The binder covered a patch of a bacterial HMA domain-containing protein formed by two helices and their neighboring loops. This surface carried an exposed histidine, a pair of cysteines, a few hydrophobic side chains and many acidic ones. All structures and binding effects described here came from computation, and none was measured in an experiment.

Target sequence: MGISQEYAVRGMTCDHCVIAVTEEISALSGVISVDVDLVVNGNSRVSVASEHPLDANLVRVAVDEAGYEISD

Starting minibinder, 78 residues: GPDENLSKEEIEEIIREIAEFLGLEPEEVREKLLSKEGRQELNQRLAEHAEESEETDRRWRELRDAAKAARRRLRALN

Predicted complex (target, then binder):
């Protein structure tokens, strides 16, 4: 078990979008799991369980590499 | 890494493959790779097209990774 952090991600439209975001975030050091509540035409909720707090900039880069954008 | 070593010819091949996969013109793909909004549109189209069949689903991951590598290389050439 660890900690959980949530992110709002815009631009996701389908299951492959979820796969892409999940894979990029999962590649970050310390990530245990990623859970996505997909919301088309809005902000999807991405919950990340990790062994330690994740650097917000690293998560933003991972989401951007998947092709989407953290909404803050 | 491998995306740092992509030649101009390899980048053009990737662009052509994405264009063929999506039914777009290669120049349109090239232009979209160079902007944030275009990149997001390409990724969305790739993901949506992947859901059309098992064949497009299997190809999608390769093209997504290739597009990412090509984008990084094109930006580095500026």
């Amino acid at each position: 078990m660890g900690i959980s952090q949530e992110y709002a991600v815009r631009g996701m439209t389908c299951d492959h979008c979820v796969i892409a975001v999940t894979e990029e975030i999962s590649a970050l050091s310390g990530v245990i799991s990623v859970d996505v509540d997909l919301v088309v035409n809005g902000n999807s909720r991405v919950s990340v369980a990790s062994e330690h707090p994740l650097d917000a900039n690293l998560v933003r880069v991972a989401v951007d590499e998947a092709g989407y954008e953290i909404s803050d | 890494g491998p995306d740092e070593n992509l030649s101009k010819e390899e980048i053009e091949e990737i662009i052509r493959e994405i264009a063929e996969f999506l039914g777009l013109e290669p120049e349109e793909v090239r232009e979209k790779l160079l902007s944030k909004e275009g990149r997001q549109e390409l990724n969305q189209r790739l993901a949506e097209h992947a859901e059309e069949s098992e064949e497009t689903d299997r190809r999608w991951r390769e093209l997504r990774d290739a597009a990412k590598a090509a984008r990084r290389r094109l930006r580095a050439l500026n």

The binder met the target with its third and fourth helices. Helix 3 ran from the target's Asp64 to Glu69 stretch toward the loop holding Thr13 and Cys14, while helix 4 lay along the target helix bearing His16, Ile19, Ala20 and Glu23. Each step made one mutation in the best design so far and was compared with that design.

The first step changed asparagine 43 to histidine, on binder helix 3, and was computed to be unfavorable. Asn43 had hydrogen-bonded to the backbone of target Ala66 and rested against Gly67. The variant could not be placed reliably, so it remained only a possibility that a rigid ring fitted poorly so near the target's backbone.

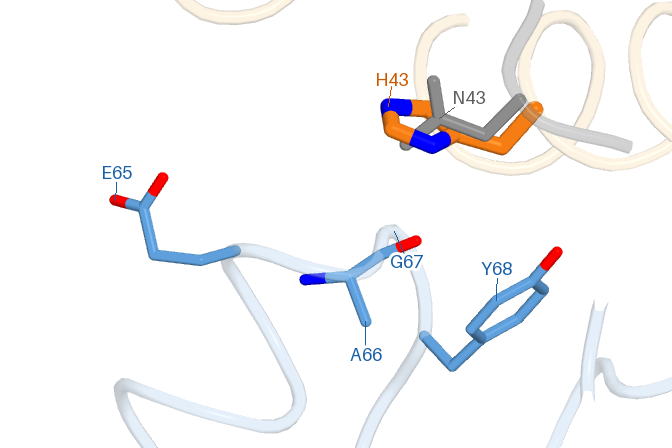
Asparagine 43 to histidine, with the old side chain in gray, the new one in orange and target Glu65, Ala66, Gly67 and Tyr68 in blue. Only one of the repeated predictions is pictured each time, with dashes for its possible hydrogen bonds; a bond that most other predictions lack is treated as absent in the text.

Changing tryptophan 60 to glutamine, on helix 4, underperformed in silico. The indole had covered target His16, Ile19 and Ala20. No dependable arrangement emerged for the variant, but a smaller, polar side chain would probably cover this partly hydrophobic patch less well.

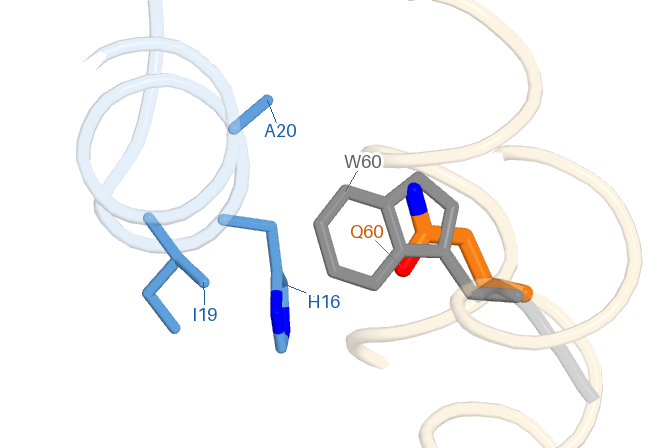
Tryptophan 60 to glutamine, beside target His16, Ile19 and Ala20.

The mutation of alanine 47 to isoleucine, on helix 3, was computed to be unfavorable. The alanine's methyl group had sat against target His16. A branched side chain may have been too bulky there, although the variant's own contacts were uncertain.

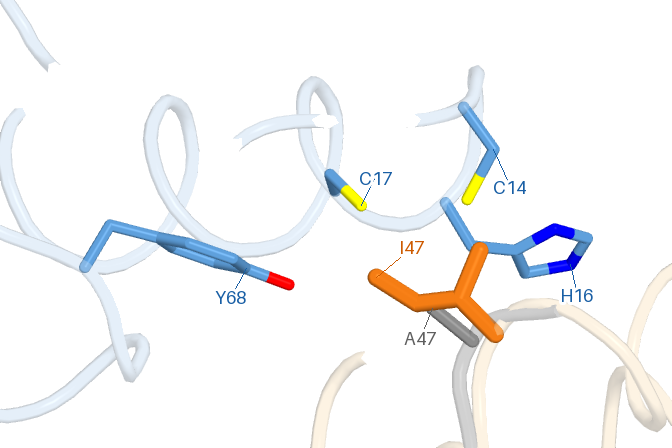
Alanine 47 to isoleucine, overlaid on the earlier design's pose, with target Cys14, His16, Cys17 and Tyr68.

Farther along helix 3, glutamate 51 to tyrosine underperformed in silico. Glu51 had lain against target Cys14 and His16 and hydrogen-bonded to the backbone of Asp15, despite being near that residue's negative charge. The tyrosine's position was unresolved, and losing those contacts may have outweighed any relief from repulsion.

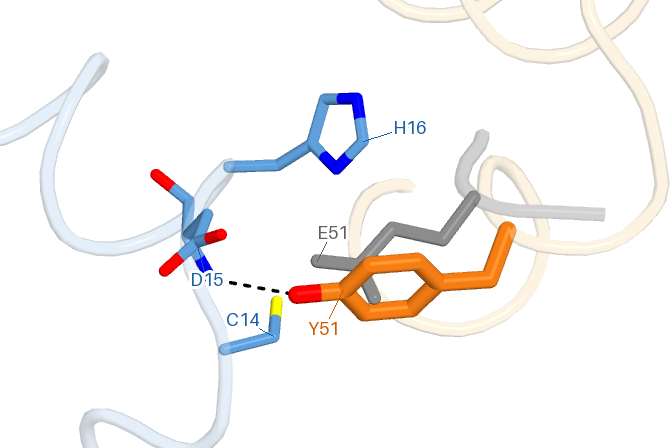
Glutamate 51 to tyrosine, near target Cys14, Asp15 and His16.

Changing asparagine 43 to glutamate was computed to be roughly neutral and was not kept. The hydrogen bond to the backbone of target Ala66 disappeared, and Glu43 instead leaned on both Ala66 and Gly67. Packing by the longer side chain may have offset the lost bond.

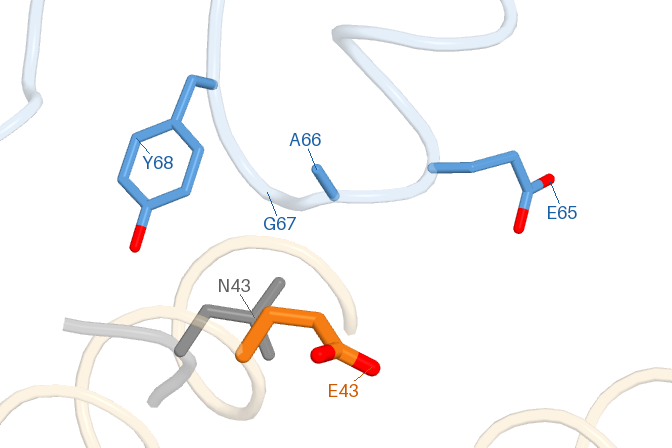
Asparagine 43 to glutamate, with target Glu65, Ala66, Gly67 and Tyr68.

Alanine 50 to arginine, on helix 3, underperformed in silico. Like binder Ala47, Ala50 had been in direct contact with target His16. The model gave no trustworthy placement for the variant, but a long, charged side chain plausibly lacked room beside the histidine.

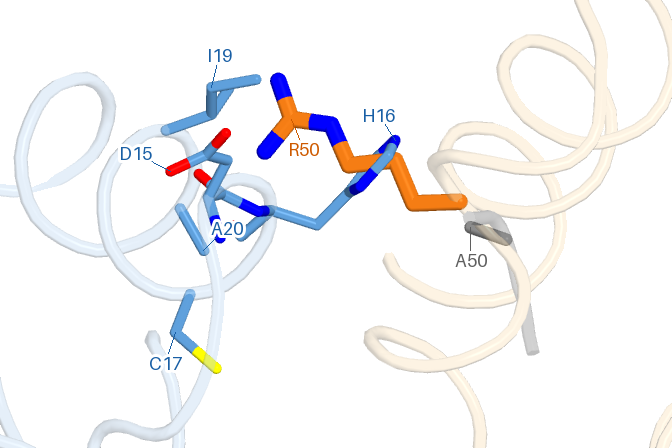
Alanine 50 to arginine, overlaid on the earlier design's pose, with target Asp15, His16, Cys17, Ile19 and Ala20.

The next step, glutamate 51 to lysine, was computed to be unfavorable. A positive charge might have been expected to suit nearby target Asp15, yet no clear binding mode was found. Together with the tyrosine result, this suggested that glutamate's fit against target Cys14 to His16 mattered more than its charge mismatch.

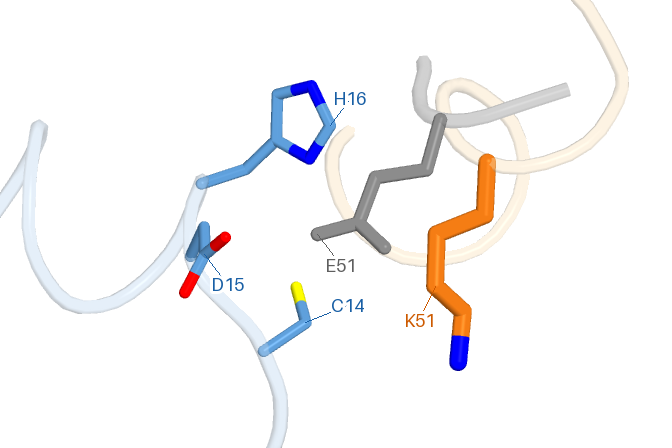
Glutamate 51 to lysine, near target Cys14, Asp15 and His16.

Glutamine 44 to lysine, on helix 3, made no appreciable difference in silico. Gln44 had touched target Thr13, and the lysine's contacts could not be assigned with confidence, leaving the result unexplained. The starting sequence remained the best design so far.

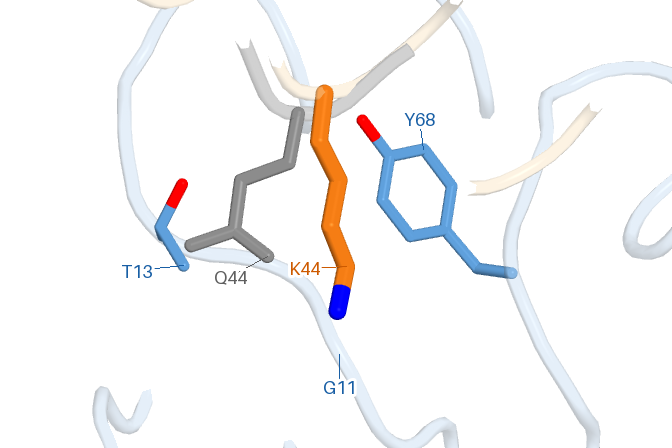
Glutamine 44 to lysine, with target Gly11, Thr13 and Tyr68.

Changing arginine 39 to tyrosine, on helix 3, outperformed the starting design in silico by a wide margin. Arg39 had formed a salt bridge with target Asp64 and a hydrogen bond to its backbone, whereas Tyr39 lay against Glu65. Elsewhere, binder Asn43 lost its hydrogen bond to target Ala66, binder Arg64 its contact with Ala20, and binder Arg71 its salt bridge with Glu65. The ring may have offered a better packing surface, but the contacts alone did not explain so large a gain. Tyr39 was carried forward.

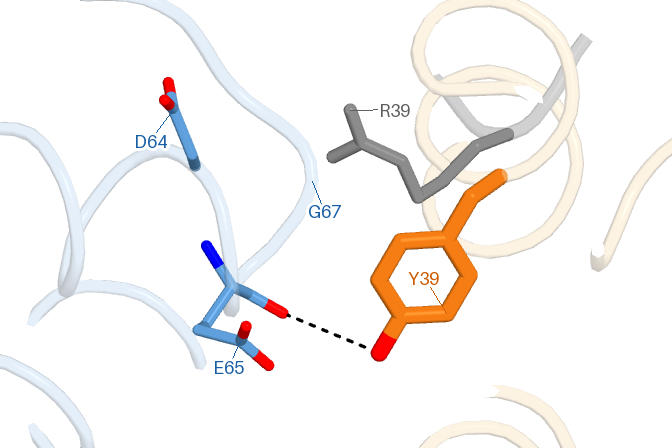
Arginine 39 to tyrosine, beside target Asp64, Glu65 and Gly67.

On this new background, arginine 64 to isoleucine, on helix 4, was computed to be strongly unfavorable. The salt bridge to target Glu23 was lost, and the isoleucine only grazed Ala20. The position appeared to need arginine's reach and charge.

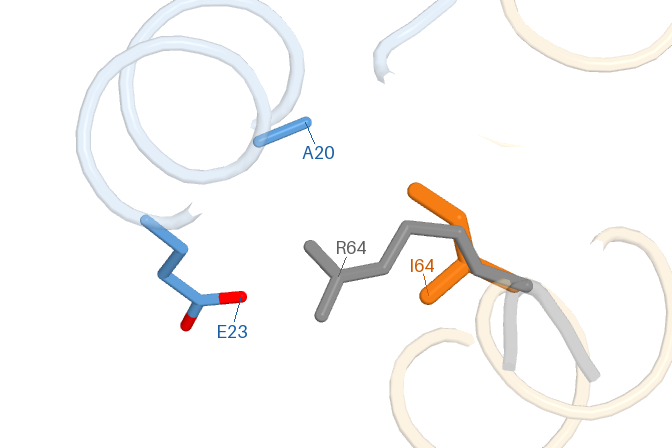
Arginine 64 to isoleucine, with target Ala20 and Glu23.

Tyrosine 39 to leucine greatly underperformed in silico. The tyrosine had rested on target Glu65, while the leucine variant could not be positioned with any certainty. Hydrophobic character alone therefore seemed insufficient to reproduce the tyrosine's effect.

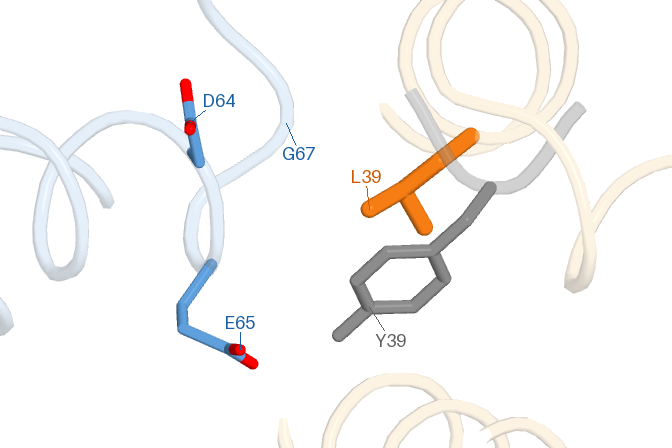
Tyrosine 39 to leucine, beside target Asp64, Glu65 and Gly67.

Changing asparagine 43 to glutamine was computed to be strongly favorable. In the best design so far, Asn43 had touched target Ala66, and Gln43 now sat against Gly67 instead. Nearby, binder Tyr39 also reached Gly67, while binder Lys36 gained a salt bridge and Gln40 a hydrogen bond, both with target Glu69. The longer amide may have let this part of helix 3 settle better against the loop. Glutamate, of similar length, had brought no gain, perhaps because of its charge or because Tyr39 was then absent. Gln43 was kept alongside Tyr39.

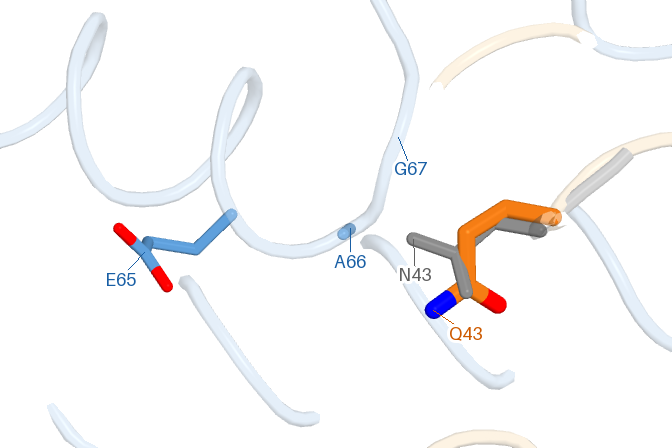
Asparagine 43 to glutamine, with target Glu65, Ala66 and Gly67.

Tryptophan 60 to tyrosine fell far short of the best design so far in silico. Tyr60 still touched target His16 and hydrogen-bonded to its backbone, but no longer covered Ile19 or Ala20. Binder Glu51 also lost its hydrogen bonds to the side chain and backbone of His16, while moving away from Asp15. The new bond apparently could not make up for these lost contacts.

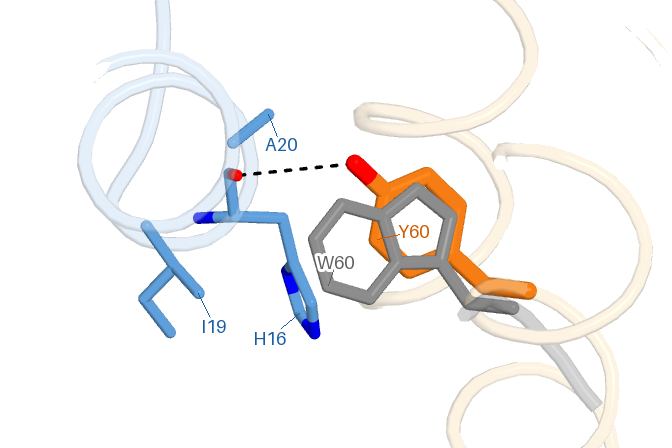
Tryptophan 60 to tyrosine, beside target His16, Ile19 and Ala20.

The mutation of alanine 50 to serine was computed to be highly unfavorable. Close contact with target His16 became marginal. The backbone of binder Ala47 gained a hydrogen bond to His16, but Ala47 lost contact with target Cys17, binder Glu51 with Cys14, and binder Gln40 its bond to Glu69. Even an added hydroxyl seemed enough to disturb the fit around the histidine.

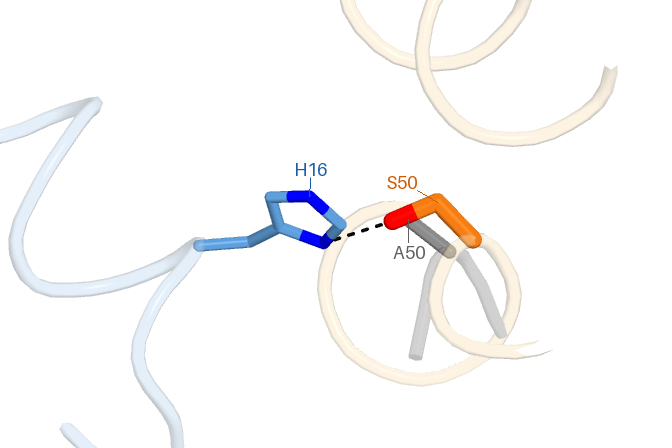
Alanine 50 to serine, next to target His16.

Tyrosine 39 to phenylalanine underperformed heavily in silico. Tyr39 had hydrogen-bonded to the backbone of target Glu65 and lain across Glu65 and Gly67, whereas Phe39 only brushed Glu65. Binder Gln43 and Gln44 gained hydrogen bonds to the target backbone, but binder Lys36 and Gln40 lost their links to Glu69, and Lys68 its contact with Glu65. The tyrosine hydroxyl probably anchored the ring, which would also fit the leucine result.

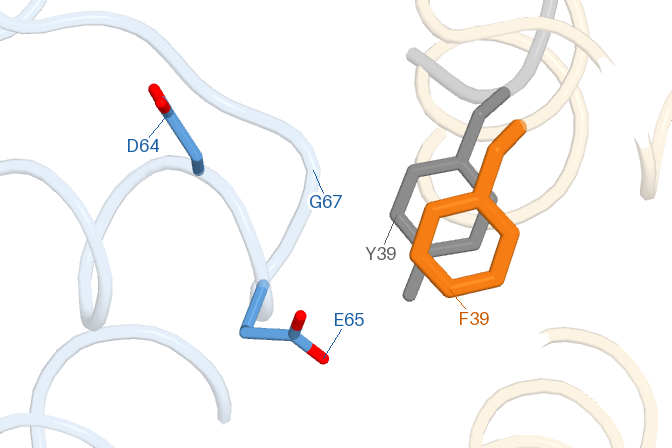
Tyrosine 39 to phenylalanine, beside target Asp64, Glu65 and Gly67.

Changing glutamine 43 to histidine was computed to be strongly unfavorable. His43 kept the contact with target Gly67 and added Ala66, but binder Tyr39 no longer reached Gly67. Histidine had now fared poorly on both backgrounds, possibly because its ring crowded the loop, though the modest contact changes did not account for the size of the drop.

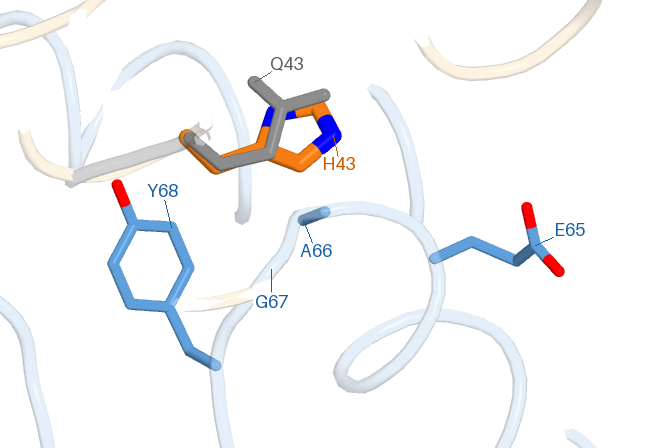
Glutamine 43 to histidine, with target Glu65, Ala66, Gly67 and Tyr68.

Tryptophan 60 to phenylalanine underperformed in silico by a large margin. The smaller ring retained target His16 and Ile19 but missed Ala20. On helix 3, Lys36 switched from target Glu69 to Asp64, Gln40 traded Glu69 for the backbone of Tyr68, and Gln44 bonded to the backbone of Gly67, which Tyr39 no longer touched. As with glutamine and tyrosine, the likely shortcoming was a side chain too small to span the patch.

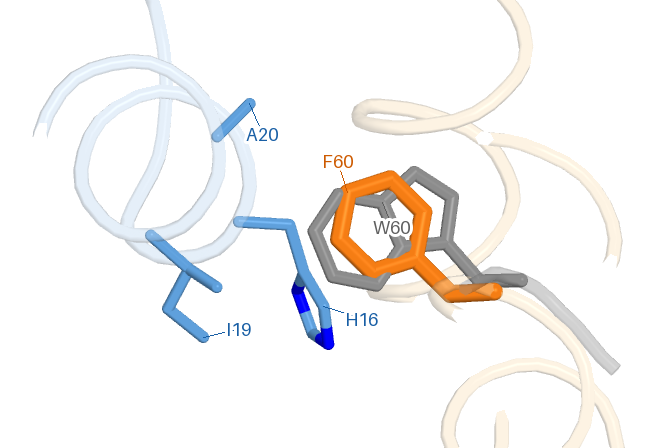
Tryptophan 60 to phenylalanine, beside target His16, Ile19 and Ala20.

Arginine 61 to histidine, on helix 4, was computed to be highly unfavorable. His61 touched and hydrogen-bonded to target Glu23, but the salt bridge was gone. Binder Tyr39 also lost contact with target Gly67, and binder Gln40 its bond to Glu69. A shorter, mostly neutral side chain was probably a poor substitute opposite this acid.

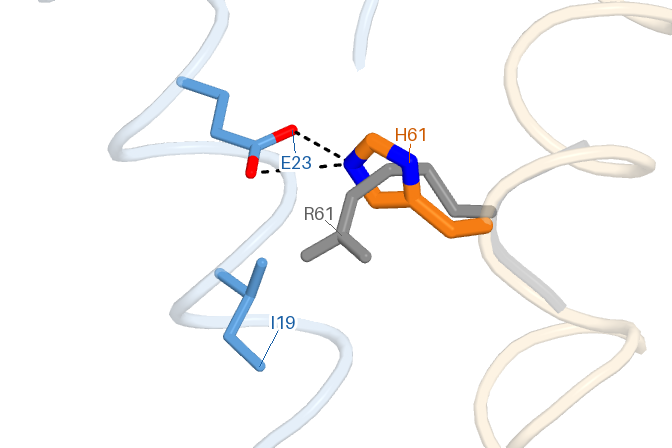
Arginine 61 to histidine, with target Ile19 and Glu23.

The best design overall carried two mutations, arginine 39 to tyrosine and asparagine 43 to glutamine. It far outperformed the starting design in silico, and its interface was predicted with confidence.

Final sequence: GPDENLSKEEIEEIIREIAEFLGLEPEEVREKLLSKEGYQELQQRLAEHAEESEETDRRWRELRDAAKAARRRLRALN

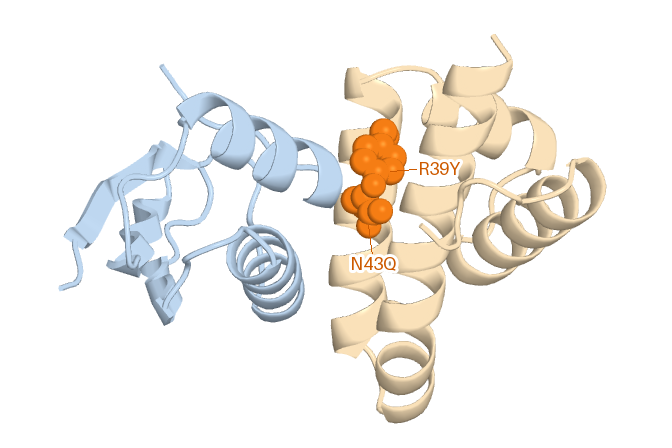
The whole final complex, with the target in pale blue, the binder in pale orange and the changed side chains, Tyr39 and Gln43, as orange spheres.

Against the target's Glu65 to Glu69 stretch, the predictions favored tyrosine at binder position 39, offering both a ring and a hydrogen bond to the backbone, and the flexible, neutral glutamine at 43. With these in place, binder Lys36 and Gln40 engaged target Glu69. Around target His16, they favored alanines at binder positions 47 and 50, a hydrogen-bonding glutamate at 51, and a tryptophan at 60 broad enough to cover Ile19 and Ala20 as well. Opposite target Glu23, they favored long, positive arginines at 61 and 64. Binder Asp57, Lys68 and Arg72 also made polar contacts, with target His16, Glu24 and Glu65 respectively, but were never varied.

The predictions argued against added bulk or polarity at the two alanines, smaller side chains at 60, leucine or phenylalanine at 39, histidine at 43, and giving up either salt bridge to target Glu23. Nor did they reward positive charge everywhere on this acidic surface: lysine at 51 was unfavorable, lysine at 44 made little difference, and tyrosine at 39 did far better than arginine.